# Fitting an antibody Fv to a helical face of SdhE

This site asks a binder to cover greasy methionine and leucine side chains while accommodating the charged groups and hydroxyls around them. Burying nonpolar surface generally helps, but a polar group stripped of water needs a new partner. The target is the FAD assembly factor SdhE from Gammaproteobacteria, and the binder is an antibody Fv. Every structure and binding effect here is a computed prediction, and nothing has been measured.

Target sequence: MDADRARITWACRRGMLELDLMLEGFMERGYDALPEAERPVFERLLKTGDQQLLAWLMGHEQTDEKEFIHVIKAIRTST

Starting Fv: VH: DVQLQESGPSLVKPSQTLSLTCSVTGDSVTRHQWSWIRKFPGNRLEYMGYVFLLGETAYNPSLKSRISITRDTSKNQYYLDLNSVTTEDTATYYCANESDIYWGQGTLVTVSA VL: DIVLTQSPATLSVTPGNSVSLSCRASQSVSYFLHWYQQKSHESPRLLIKYASTLASGIPSRFRGRGRGTRFRLSINSVETEDFGMYFCQQLDEIPYTFGGGTKLEIK

Numbering runs sequentially along each chain and follows no antibody scheme. Each variant is built on the incumbent, meaning the best design so far, and compared with it.

## 1. Heavy 99 and light 32

The changes are heavy S to A at position 99 and light F to Y at position 32. The serine lies against target S78 and T79, and the phenylalanine covers target H70, K73 and A74.

The pair is strongly disfavored by the calculation and is dropped. No reliable bound arrangement emerges, so there are no new contacts to read. Removing a hydroxyl at one position or adding one at the other could be responsible.

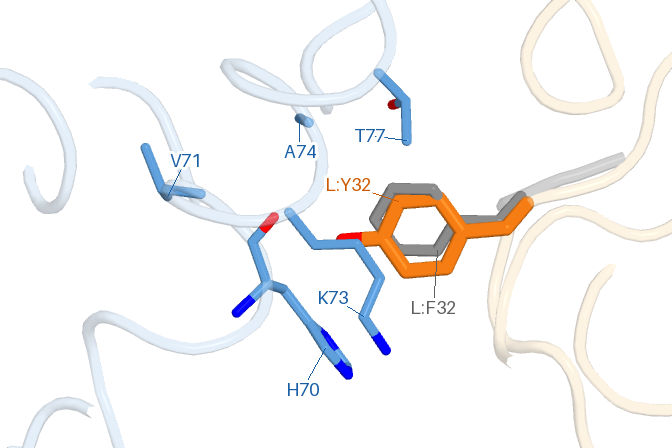
Light F to Y at position 32, overlaid on the earlier pose, with the old side chain gray, the new one orange and target H70, K73 and A74 among the blue residues. Here and below, any dashes link polar atoms that lie close in one sampled model; some don't hold up in repeat predictions, and the text doesn't count them.

## 2. Heavy 33, 98 and 99, and light 91

The heavy chain takes Q to D at position 33, E to S at position 98 and S to Y at position 99, and the light chain takes L to Y at position 91. Heavy Q33 grazes target R76 and T77, heavy E98 grazes T77, heavy S99 meets S78 and T79, and light L91 rests on T77.

This set is heavily disfavored, leaving the incumbent in place. The complex cannot be modelled with confidence. The new tyrosines might crowd the target's C-terminal end, though no change is isolated.

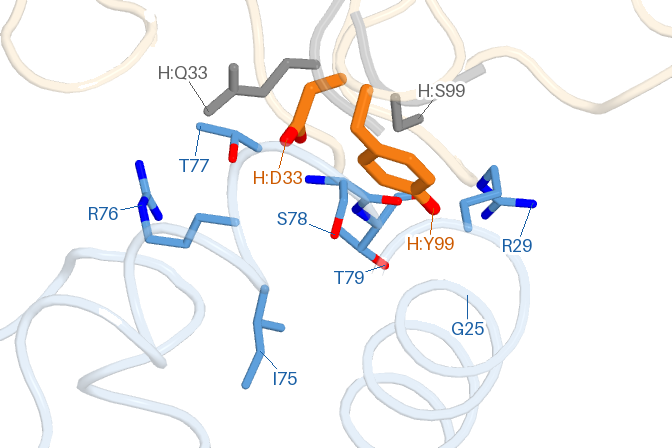
Heavy S to Y at position 99 and Q to D at position 33, overlaid on the earlier pose near target R29 and I75 through T79.

## 3. Light 32

The only change is light F to S at position 32, replacing the CDR-L1 ring that lies across target H70, K73 and A74.

The calculation disfavors it by a wide margin, so phenylalanine stays. With serine, the Fv has no dependable placement. The likely reason is that a small polar group cannot cover the helix surface and the hydrocarbon stem of target K73 as a ring does.

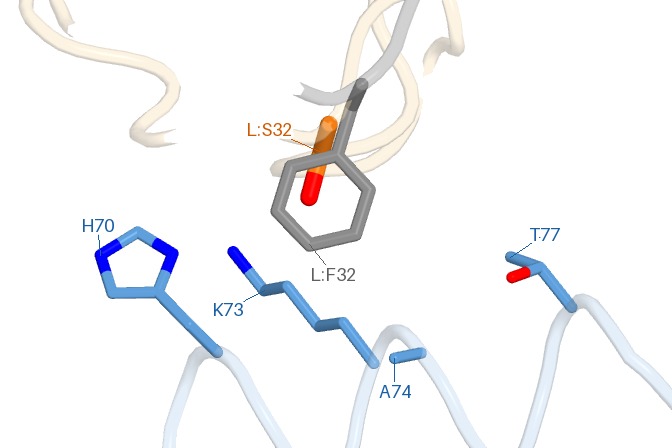
Light F to S at position 32, with target H70, K73, A74 and T77.

## 4. Heavy 52, and light 53 and 92

Heavy F to W at position 52 comes with light T to L at position 53 and light D to S at position 92. Heavy F52 contacts target M22, M58, R76 and T79. Light T53 touches target A33, while light D92 holds target K73 through a salt bridge and a backbone hydrogen bond.

The result is strongly disfavored and is set aside. Its binding geometry is unresolved. Extra bulk and removal of the acid facing target K73 are both plausible costs.

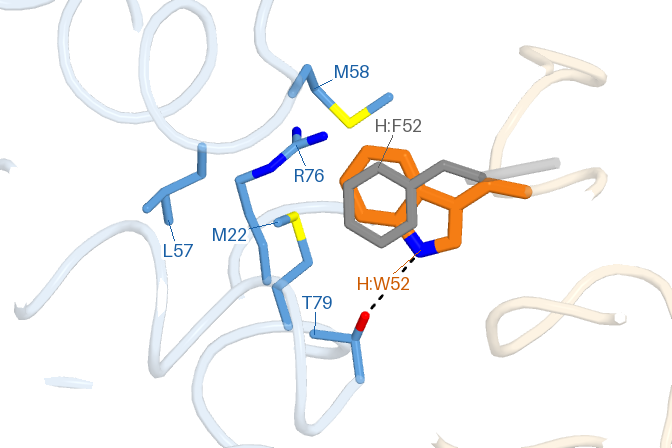
Heavy F to W at position 52, with target M22, M58, R76 and T79.

## 5. Heavy 52 and 99, and light 30 and 50

The heavy changes are F to L at position 52 and S to V at position 99, and the light changes are S to G at position 30 and Y to L at position 50. Heavy F52 reaches the target's methionine patch, and heavy S99 its terminal residues. Light S30 touches target H70, and light Y50 contacts target A33 and S78 while hydrogen bonding to T77.

The incumbent stands, as this combination is sharply disfavored. No trustworthy complex is available to explain why, although losing hydroxyls beside the polar end of the helix may contribute.

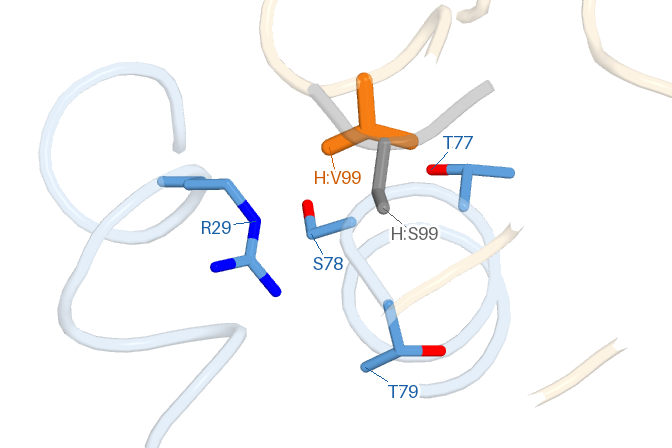
Heavy S to V at position 99, with target R29, T77, S78 and T79.

## 6. Heavy 33 and 52

This variant makes heavy Q to H at position 33 and heavy F to G at position 52. The glutamine only brushes target R76 and T77, whereas the phenylalanine sits among target M22, M58, R76 and T79.

It is favored by the calculation, and both changes carry forward. Heavy H33 lies against target T79 and hydrogen bonds with its backbone, while heavy G52 has no lasting contact. Light Y50 gains a bond to the backbone of target T77, and light R67 pairs with target E38. Heavy H32 trades target T79 for closer contact with R29, and heavy R31 leaves target L21.

Removing the ring may let the target's end settle against CDR-H1, but the credit cannot be divided between the changes.

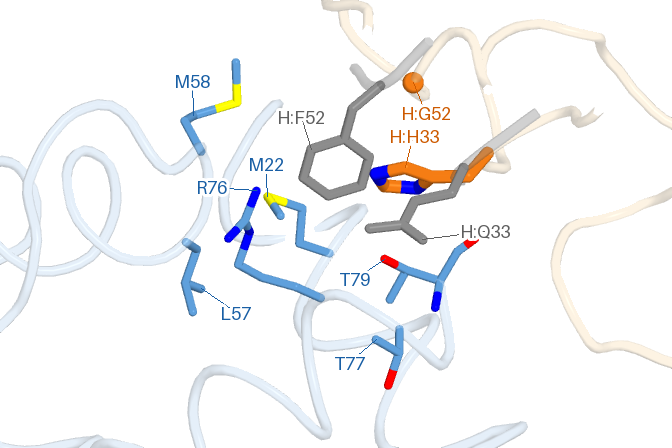
Heavy F to G at position 52 and Q to H at position 33, with target M22, M58, R76 and T79.

## 7. Heavy 32, 33 and 101, and light 93

The heavy chain takes H to K at position 32, H to L at position 33 and I to N at position 101, alongside light E to D at position 93. Heavy H32 hydrogen bonds to target R29, and heavy H33 to target T79. The other two make no steady contact.

The calculation favors the set, and it becomes the incumbent. Heavy L33 keeps contact with target T79 without the hydrogen bonds, while heavy N97 and S99 pick up the backbones of target T79 and S78, respectively. Heavy R31 returns to target L21, heavy L53 leaves target M22, and the light R67 salt bridge disappears.

Heavy K32 puts a positive charge near target R29, which is normally a cost. The new backbone bonds may outweigh it.

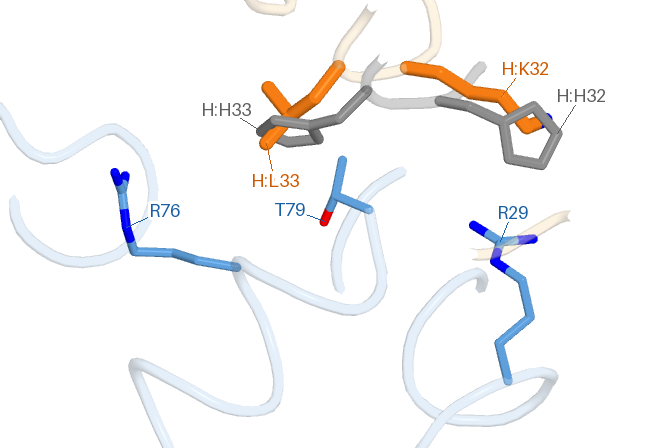
Heavy H to L at position 33 and H to K at position 32, with target R29, R76 and T79.

## 8. Heavy 53 and light 50

Here heavy L to Y at position 53 joins light Y to F at position 50. Heavy L53 currently touches target E18 and L21. Light Y50 rests on target A33 and hydrogen bonds with A74, T77 and S78.

The variant is disfavored, and neither change is kept. Heavy Y53 reaches target L21, M22 and T79. Light F50 contacts target A33 and A74 but makes no hydrogen bonds, and heavy S99 loses its bonds to the target backbone. The missing hydroxyl is a reasonable suspect, since a helix end exposes groups that need partners, but the larger heavy residue could also matter.

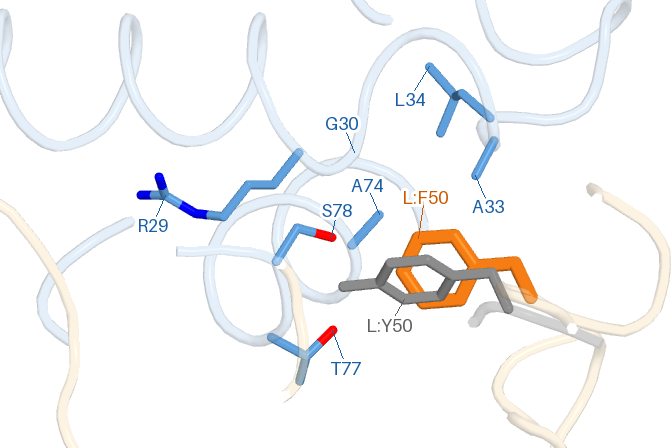
Light Y to F at position 50, with target A33, A74, T77 and S78.

## 9. Heavy 30

Heavy T to H at position 30 alters a CDR-H1 residue that only skims target L21.

This change is favored by the calculation and joins the incumbent. The histidine is just as marginal a contact, while light R67 regains its salt bridge with target E38 elsewhere. The local contacts do not explain the gain.

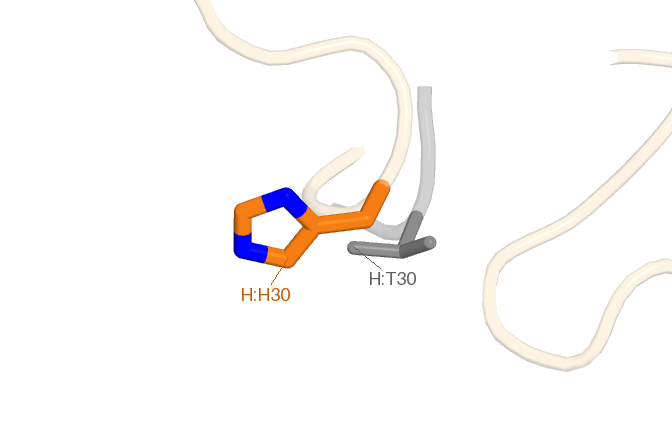
Heavy T to H at position 30, with no target residue near enough to draw.

## 10. Heavy 33

Heavy L to H at position 33 restores histidine where leucine lies against target T79.

The calculation disfavors the reversal, so leucine remains. Histidine adds hydrogen bonds to target T79, but heavy S99 loses its bond to that residue's backbone and light R67 loses target E38. In this background, the local gain seems to come at the expense of other contacts.

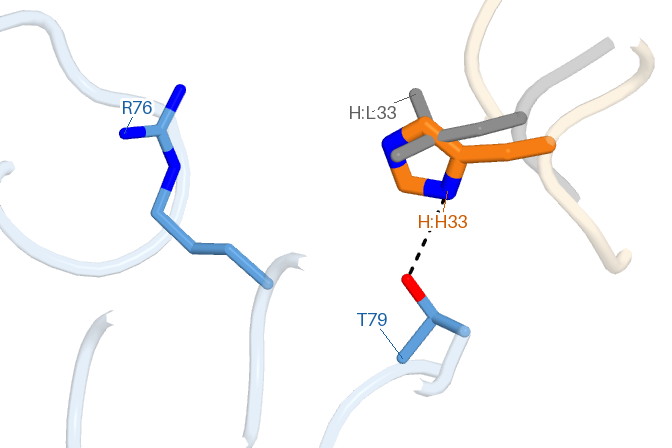
Heavy L to H at position 33, with target R76 and T79.

## 11. Heavy 50 and 100

The changes are heavy Y to V at position 50 and heavy D to N at position 100. The tyrosine hydrogen bonds to target R76, and the aspartate forms a salt bridge with target R29.

Together they are strongly disfavored and are discarded. Neither replacement holds a contact, heavy L53 shifts from target L21 to M22, and heavy N97 and S99 lose bonds to the target's terminal backbone. Releasing both arginines may unsettle that region, though either change could dominate.

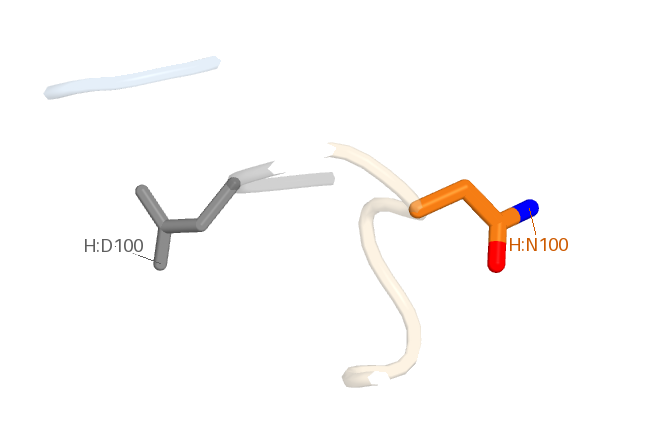
Heavy D to N at position 100, with the old binder overlaid on the new pose and no target residue within drawing range.

## 12. Heavy 33, 56 and 100

The heavy chain takes L to H at position 33, E to I at position 56 and D to A at position 100. Beforehand, the leucine touches target T79, the glutamate hardly reaches target M58, and the aspartate pairs with target R29.

The combination is favored, and all three changes carry forward. Heavy H33 contacts target T79, heavy I56 lies on target M58, and heavy L53 extends to target M22 and T79. Heavy A100 only brushes target R29, which now hydrogen bonds to heavy S99. Some bonds from heavy S99 and light Y50 to the target backbone are lost.

Better nonpolar coverage of the methionines is a plausible explanation. The salt bridge to target R29 appears dispensable here, and histidine, disfavored alone, can belong to a favored set.

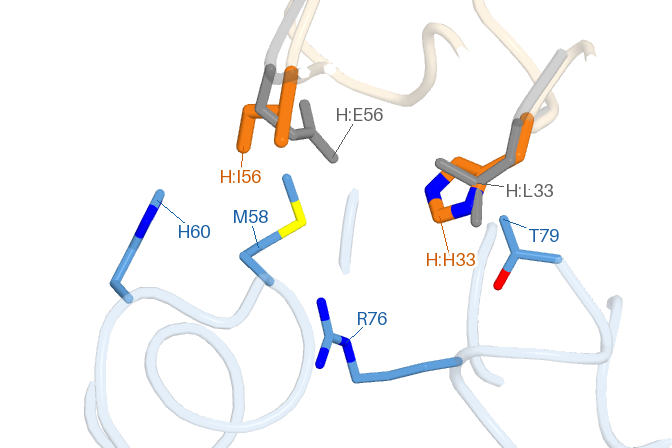
Heavy L to H at position 33 and E to I at position 56, with target M58, H60, R76 and T79.

## 13. Heavy 53, and light 32, 50 and 91

Heavy L to A at position 53 accompanies light F to Y at position 32, Y to H at position 50 and L to Q at position 91. Heavy L53 spans target E18, L21, M22, M58 and T79. The three light residues line the target helix between H70 and S78.

By a large margin, the calculation disfavors this variant, and the incumbent holds. No convincing bound structure results. Disturbing both the nonpolar patch and the helix contacts probably costs too much, but individual effects are unknown.

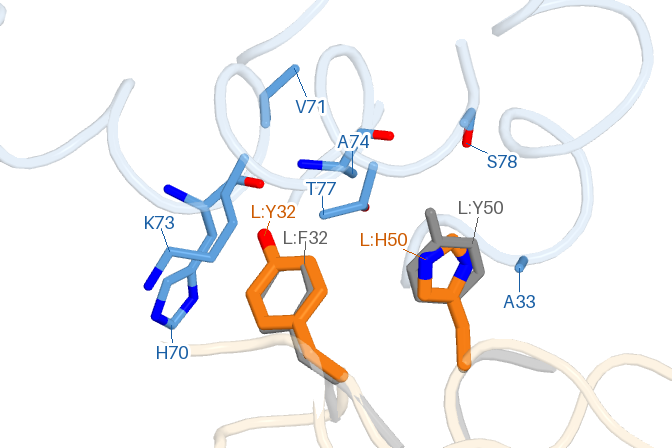
Light Y to H at position 50 and F to Y at position 32, overlaid on the earlier pose near target A33, H70, K73, A74, T77 and S78.

## 14. Heavy 31

Heavy R to E at position 31 reverses the charge of a residue resting on target L21.

Glutamate is disfavored, so arginine is retained. The contact with target L21 survives, but heavy S99 loses its hydrogen bond to target R29. Repulsion from nearby target E24 may contribute.

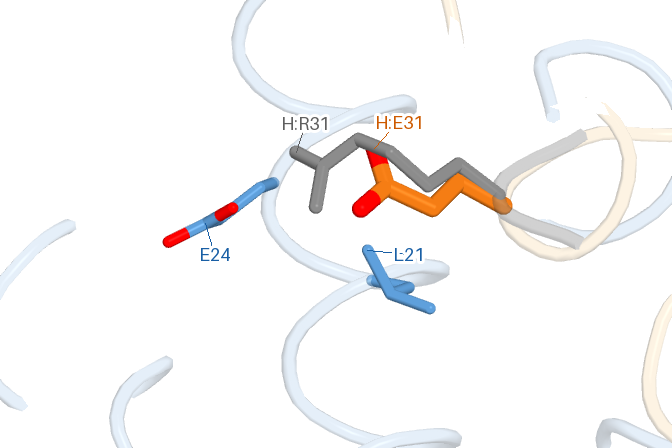
Heavy R to E at position 31, with target L21 and E24.

## 15. Heavy 56

Heavy I to L at position 56 moves the branch point of a side chain touching target M58.

The calculation is essentially indifferent, and isoleucine stays. Leucine contacts target M58 and also H60, suggesting that either aliphatic shape can cover this spot.

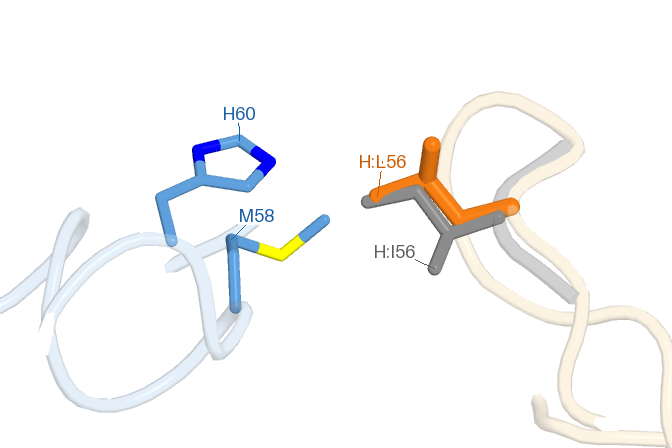
Heavy I to L at position 56, with target M58 and H60.

## What the predictions favor

The best design is variant 12, which the calculation strongly favors over the start and models with a confident interface. Its new residues are heavy H30, K32, H33, G52, I56, A100 and N101, and light D93.

Final Fv: VH: DVQLQESGPSLVKPSQTLSLTCSVTGDSVHRKHWSWIRKFPGNRLEYMGYVGLLGITAYNPSLKSRISITRDTSKNQYYLDLNSVTTEDTATYYCANESANYWGQGTLVTVSA VL: DIVLTQSPATLSVTPGNSVSLSCRASQSVSYFLHWYQQKSHESPRLLIKYASTLASGIPSRFRGRGRGTRFRLSINSVETEDFGMYFCQQLDDIPYTFGGGTKLEIK

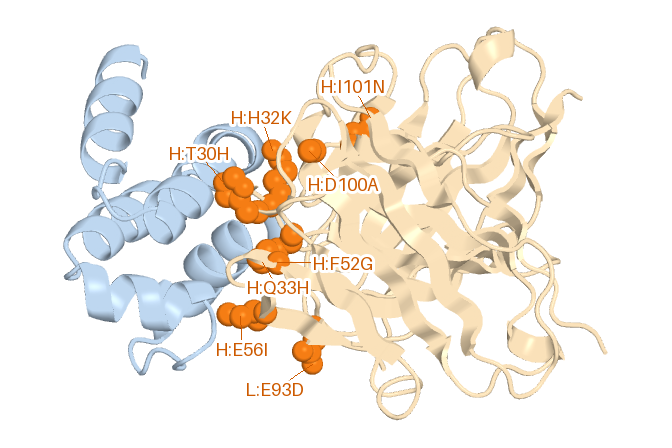
The whole final complex, with the target pale blue, the binder pale orange and side chains that differ from the start as orange spheres.

Along the target's C-terminal helix, the predictions favor keeping the ring of light F32, where serine alone causes a large predicted loss. Light Y50 supplies a hydroxyl to the helix end, light L91 covers target T77, and light D92 pairs with target K73, although these three are changed only in combinations.

Around target L21, M22 and M58, the favored surface is aliphatic: heavy L53, L54 and either isoleucine or leucine at heavy 56, with glycine at heavy 52. The target's terminal backbone takes polar partners in heavy N97 and S99, and every variant replacing that serine is strongly disfavored, always alongside other changes. Single changes support histidine over threonine at heavy 30 and arginine over glutamate at heavy 31, while heavy 33 is best judged together with its neighbors.

The predictions argue against a small polar residue at light 32, an acid at heavy 31, and removing the partners of target R29 and R76 together. They also caution against adding a hydrogen bond to the target's tail at the expense of those already holding it.